Client: The target is a methylated-DNA-[protein]-cysteine S-methyltransferase DNA binding domain-containing protein: MKPFTEKVLAIIQKIPEGSVSTYGQVARLAGNRRAARQVSRILHAMSDKYSLPWHRVVNRNGEIVLSGEERAHLQQLKLEAEGMTVIHGKVSLNTYQIQDEVVLSSLSDEEGWLDDV

The starting design is a 68-residue minibinder: MSESFKKFFDELKAKGMGVVVDFIKLVQEFQPGVKSIEDLEAYLNSGLDRKQLADVVDKAEEVIKKAQ

This is the structural model for those sequences.
């Protein structure tokens, strides 16, 4: 069984170009649906070290919510460079949110991921 | 140039012209004709495709990390 933080990092690394996830979706897939704020803290602390696609994580409304104007503008630019439409700091979750099964199937080759059925 | 890029560029200018010069130098690595602020603005307004936009955004992130 992998620790929660390790699961969060692995899930975020598997979000493909042109797709997004939410803090809540990542938390739930990592085994703690109540831990969306902890996912945000992990992204803040670890994105540079692990080269995470942090820009692909948005809030439950599809909104860019990072503090700091330059990081928020950079996030929007990164999403647009991947071909996503961003309007008023939001992306359409209906269009761009990755399905749970796609993330989970890409992780199934890693030992210990799916031990908690 | 998108509104997000205008706002990003305004923030680089607020950090100082040294940061803007560093950004121009990084863009020059794949667009050697970009030698000034005016050249950079013309390039950004030329209708960049996704690859060109991704390259510029990678350099934008690099300059932000360097300035921190």
């Amino acid at each position: 069984m992998k620790p929660f933080t390790e699961k969060v990092l692995a899930i975020i690394q598997k979000i493909p170009e042109g797709s997004v996830s939410t803090y809540g979706q990542v938390a739930r897939l990592a085994g703690n649906r109540r831990a969306a704020r902890q996912v945000s803290r992990i992204l803040h602390a670890m994105s540079d070290k692990y080269s995470l696609p942090w820009h692909r994580v948005v809030n439950r409304n599809g909104e860019i919510v990072l503090s700091g104007e330059e990081r928020a503008h950079l996030q929007q630019l990164k999403l647009e460079a991947e071909g996503m439409t961003v309007i008023h700091g939001k992306v359409s979750l209906n269009t761009y949110q990755i399905q749970d099964e796609v993330v989970l199937s890409s992780l199934s080759d890693e030992e210990g991921w799916l031990d908690d059925v | 140039m998108s509104e997000s890029f205008k706002k990003f560029f305004d923030e680089l200018k607020a950090k100082g012209m040294g940061v803007v010069v560093d950004f121009i130098k990084l863009v020059q690595e794949f667009q050697p004709g970009v030698k000034s602020i005016e050249d950079l603005e013309a390039y950004l307004n030329s209708g960049l495709d996704r690859k060109q936009l991704a390259d510029v955004v990678d350099k934008a992130e690099e300059v932000i990390k360097k300035a921190q």

Where do they meet?

Consultant: Binder helices 1 and 4 lie against a mostly helical site. There the target offers nonpolar L74, L77 and A81, along with polar H73 and Q76, acidic D48, E69 and E70, basic K78 and the loop residue W54. All the structures and binding effects we discuss are predicted rather than measured.

Client: Binder F8, in helix 1, rests against target L77. Is there any binding benefit from F8->M?

Consultant: No predicted benefit, no harm. Methionine reaches target H73 and L74 as well as L77, while binder E61 loses both its hydrogen bond to target W54 and its proximity to like-charged D48. These changes may cancel out. F8 stays.

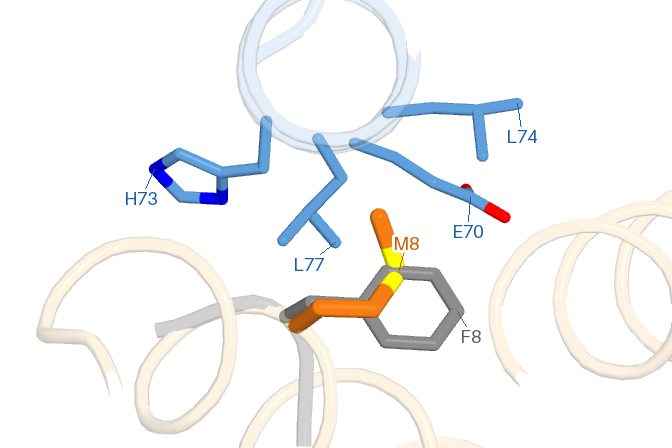
F8->M near target E70, H73, L74 and L77, with the old side chain gray, the new one orange and target residues blue. These views use one predicted model apiece and draw its polar contacts as dashes; the text counts only contacts that most of the models share.

Client: Binder E11, also in helix 1, touches target E70 and sits near E69, all negatively charged. Does E11->K help or hurt?

Consultant: Neither, in the predictions. Lysine forms a salt bridge with target E69, but such pairs often barely repay the cost of shedding water. The starting design remains the best design so far.

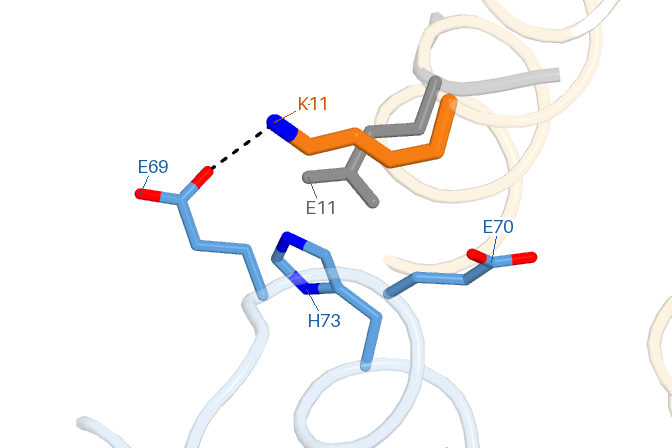
E11->K beside target E69, E70 and H73.

Client: In helix 4, binder V57 lies against target L77 and K78. Gain, loss or no change from V57->D?

Consultant: A large predicted loss, with no reliable bound arrangement. Burying a carboxylate beside a leucine probably costs more than the nearby lysine can repay.

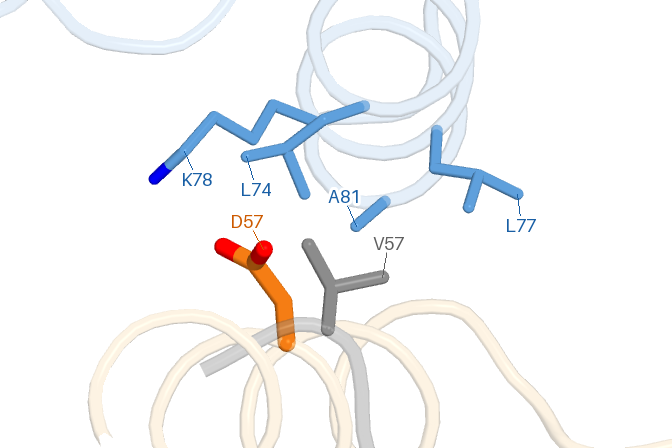
V57->D laid onto the earlier design's pose, with target L74, L77, K78 and A81.

Client: Binder E61, in helix 4, hydrogen-bonds to target W54, touches L74 and forms a salt bridge with K78, with acidic D48 nearby. If we swap in E61->D, does the binder hold on any differently?

Consultant: Not really; the modelled hold is the same. Aspartate keeps the target's L74 contact and K78 bridge. It loses the W54 bond but sits clear of D48, possibly an even trade. E61 stays.

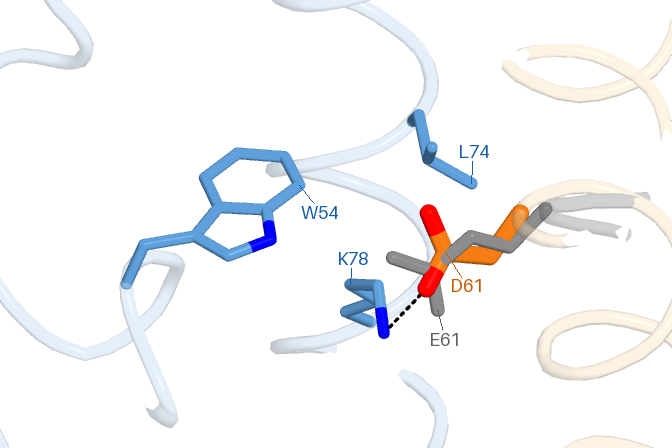
E61->D with target W54, L74 and K78.

Client: Back to binder E11, beside the target's acidic E69 and E70. Is binding preserved in the E11->R variant?

Consultant: Yes, predicted binding is essentially preserved. Arginine pairs with target E69 and touches E70, while binder R50 gains contact with target E82 and a hydrogen bond to the A81 backbone. These additions bring no clear advantage, so the mutation isn't kept.

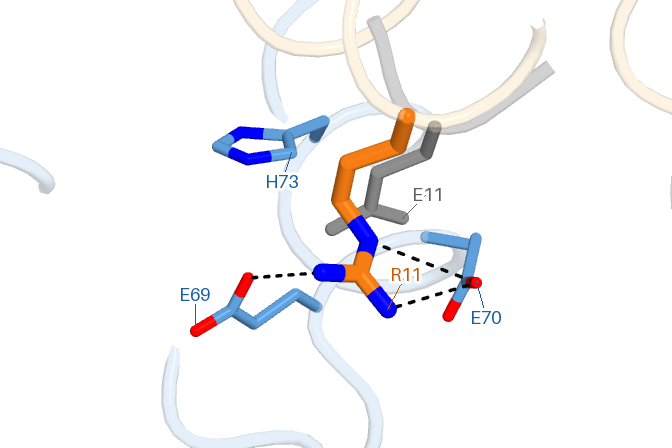
E11->R beside target E69, E70 and H73.

Client: E61->V replaces the binder's link to target W54 and K78. Claim: this variant binds better than the best design so far. Agree or disagree?

Consultant: Disagree; it is predicted to bind far worse, and its placement becomes uncertain. Valine can supply neither the hydrogen bond nor the salt bridge, which likely matters.

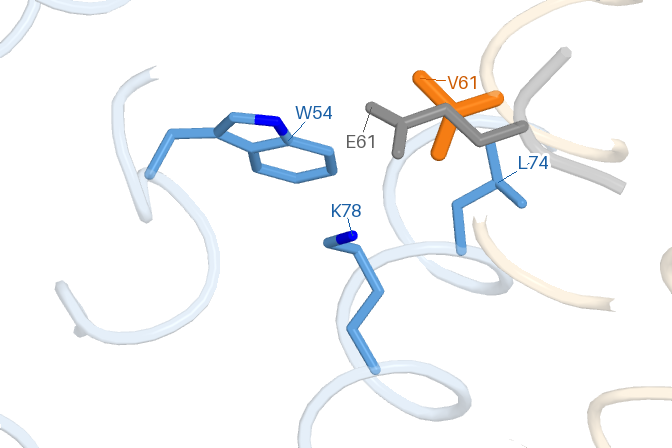
E61->V with target W54, L74 and K78.

Client: E61->Q puts an amide in place of the binder acid that pairs with target K78. Any binding benefit?

Consultant: None. It's a predicted liability, with no dependable pose. Glutamate's length survives here but its charge doesn't. Since the shorter aspartate is tolerated, charge seems the more important feature.

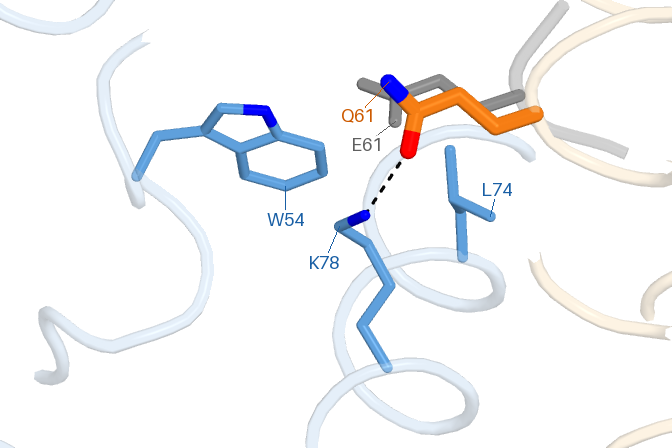
E61->Q with target W54, L74 and K78.

Client: Does V57->K help or hurt, where the binder's valine meets target L77 and K78?

Consultant: It hurts predicted binding badly, leaving no trustworthy contacts to read. Lysine probably crowds the spot and repels target K78. Both charges fare poorly here, so V57 stays.

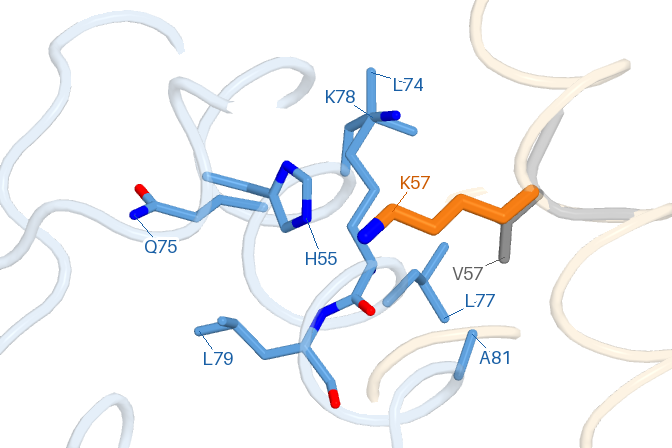
V57->K laid onto the earlier design's pose, among target residues including L74, L77, K78 and A81.

Client: Binder S4, in helix 1, hydrogen-bonds to target Q76 and touches L77. Gain, loss or no change from S4->Q?

Consultant: No change in computed binding. Glutamine keeps those contacts and adds a hydrogen bond to target H73, perhaps offset by the cost of ordering a longer side chain. We stay with the starting design.

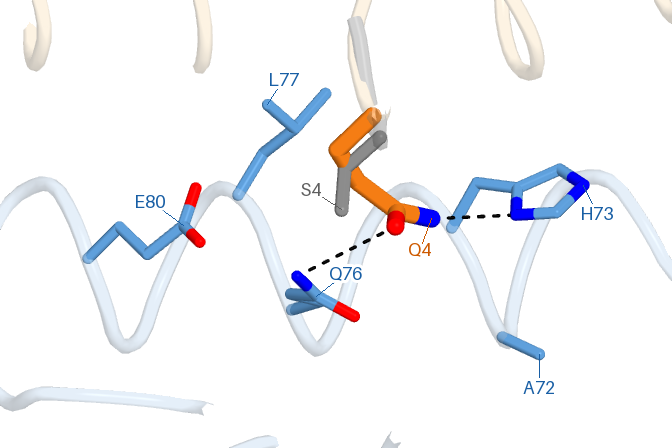
S4->Q near target A72, H73, Q76, L77 and E80.

Client: Next door, binder F5 leans on target L77. If we swap in F5->L, does the binder hold on any differently?

Consultant: Yes, it is predicted to hold on better. Leucine still meets target L77, while binder S4 loses its hydrogen bond to target Q76. The contacts don't explain the gain, though leucine may fit more comfortably than a ring. This becomes the best design so far.

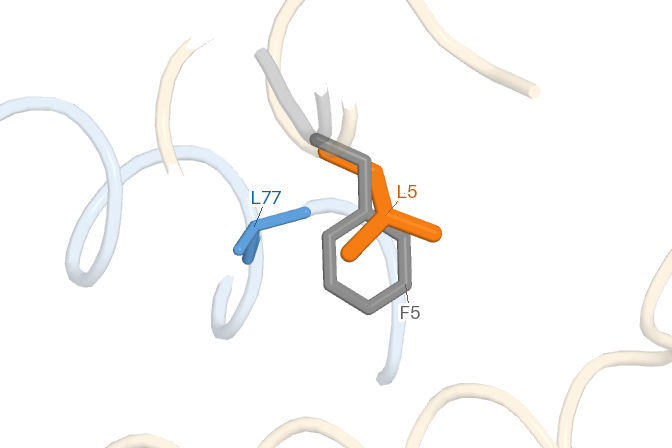
F5->L against target L77.

Client: In that design, binder E61 touches target L74, hydrogen-bonds to W54 and pairs with K78. Is binding preserved with E61->I?

Consultant: No, predicted binding is sharply reduced, and no convincing pose emerges. As with valine, a nonpolar side chain apparently cannot stand in for the acid.

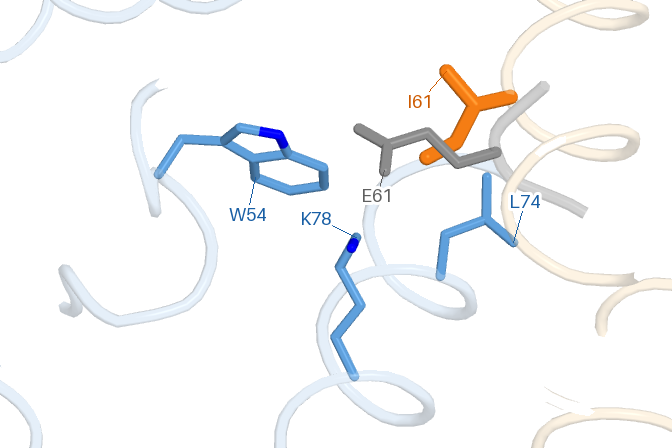
E61->I with target W54, L74 and K78.

Client: F8->Y adds a hydroxyl to the binder ring that touches target L77. Claim: this variant beats the best design so far. Agree or disagree?

Consultant: Disagree; it is expected to bind worse. Tyrosine still touches target L77, and binder I64 gains contact with target E70, so the contacts offer no clear cause. The hydroxyl may be poorly accommodated beside the nonpolar patch.

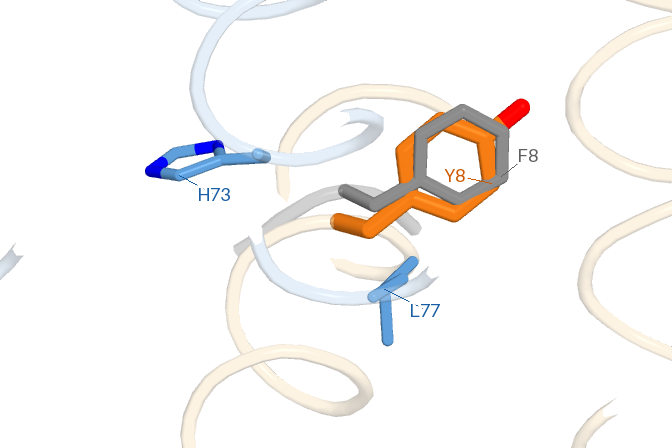
F8->Y near target H73 and L77.

Client: Binder L5 sits against target L77. Any binding benefit from L5->V?

Consultant: None. It's a modelled liability, although the contact with target L77 persists. Valine is shorter and less favorable in helices, and either could account for it. L5 stays.

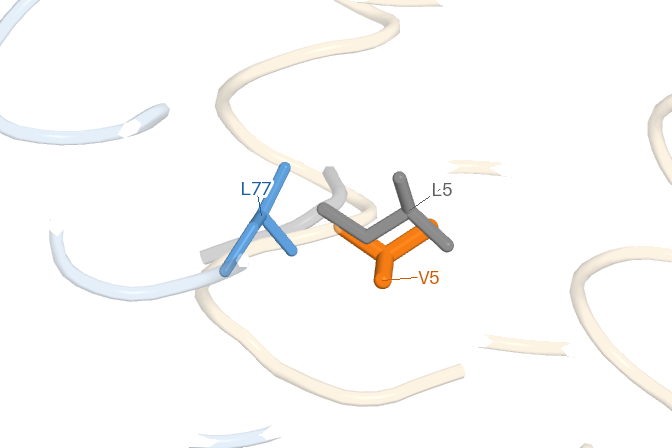
L5->V against target L77.

Client: Binder F8 still contacts just L77 on the target. Does F8->L help or hurt?

Consultant: It helps predicted binding. Leucine meets both target L74 and L77. Binder D58 gains a salt bridge to target K78, binder I64 reaches target E70, and binder S4 regains its hydrogen bond to target Q76 despite looser packing there. Links from binder S4 to target E80 and binder R50 to target E17 disappear. Methionine also reaches both target leucines, without benefit in the starting design, so shape may matter more than reach. F5->L + F8->L is now the best design so far.

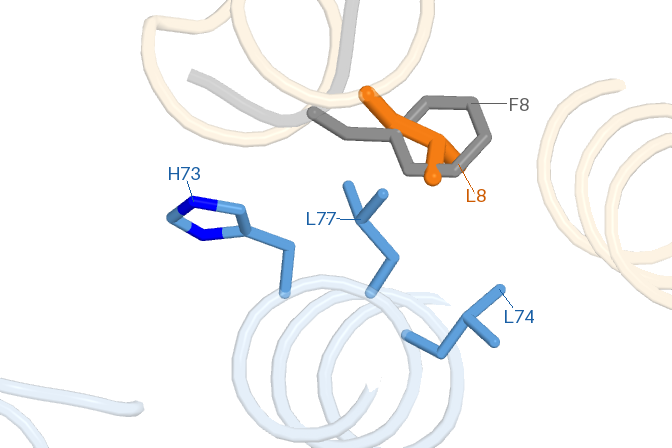
F8->L near target H73, L74 and L77.

Client: V57->F enlarges the binder's nonpolar residue against target L77 and K78. Gain, loss or no change?

Consultant: A large computed loss, and the binder can't be placed with confidence. The ring is probably too bulky, suggesting that size matters here as well as nonpolar character.

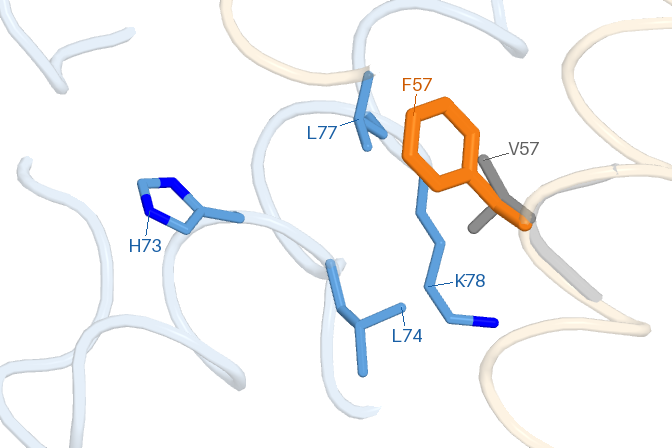
V57->F laid onto the earlier design's pose, with target H73, L74, L77 and K78.

Client: Binder E11 still faces target E69 and E70. If we swap in E11->S, does the binder hold on any differently?

Consultant: Yes, its predicted hold is far better. Serine hydrogen-bonds to target E70, and binder S4 now touches and hydrogen-bonds to target H73. Relief of repulsion may contribute, but lysine and arginine also remove the acid, without benefit in the starting design. A short hydrogen-bond donor may simply fit better. This mutation is carried forward.

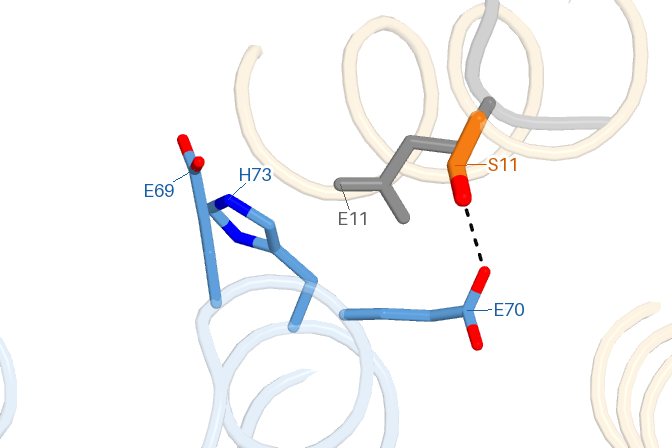
E11->S beside target E69, E70 and H73.

Client: Binder I64, in helix 4, now touches target E70. Is binding preserved in the I64->N variant?

Consultant: No, it's greatly reduced in the predictions, even though asparagine hydrogen-bonds to target E70. Losing nonpolar bulk may loosen local packing or weaken the helix, but the contacts alone don't account for it. I64 stays.

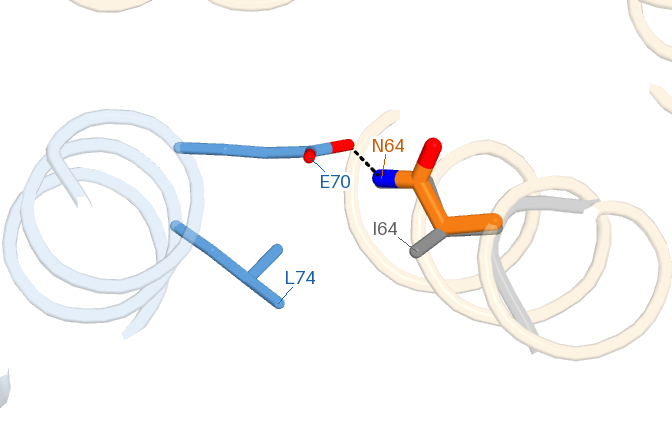
I64->N near target E70 and L74.

Client: Which design comes out best overall?

Consultant: F5->L + F8->L + E11->S, which has a confidently modelled interface and is predicted to bind far better than the start: MSESLKKLFDSLKAKGMGVVVDFIKLVQEFQPGVKSIEDLEAYLNSGLDRKQLADVVDKAEEVIKKAQ

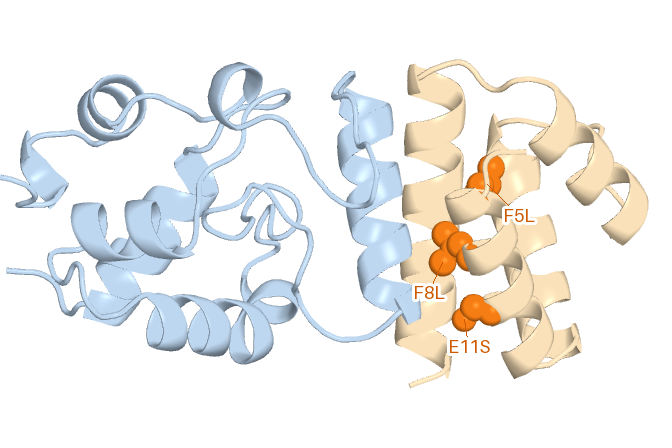
The whole final complex, with the target pale blue, the binder pale orange and the side chains from F5->L + F8->L + E11->S as orange spheres.

Client: So what does this target want from a binder?

Consultant: The predictions favor moderately sized aliphatic side chains over the target's L74 and L77 patch: leucine at binder positions 5 and 8, and valine at 57. They also favor keeping isoleucine at binder position 64. For polar contacts, they favor an acid, glutamate or aspartate, at binder position 61 facing target K78, and a small serine at binder position 11 facing target E70. Binder K7, K15 and K65 form modelled salt bridges with target E69, E70 and D48 respectively, though no variant tests them.

On the binder, the predictions argue against charge or a large ring at 57, loss of the acid at 61, valine at 5, tyrosine at 8 and asparagine at 64. An extra hydrogen bond or salt bridge doesn't reliably improve predicted binding; the side chain's size and shape appear to matter too.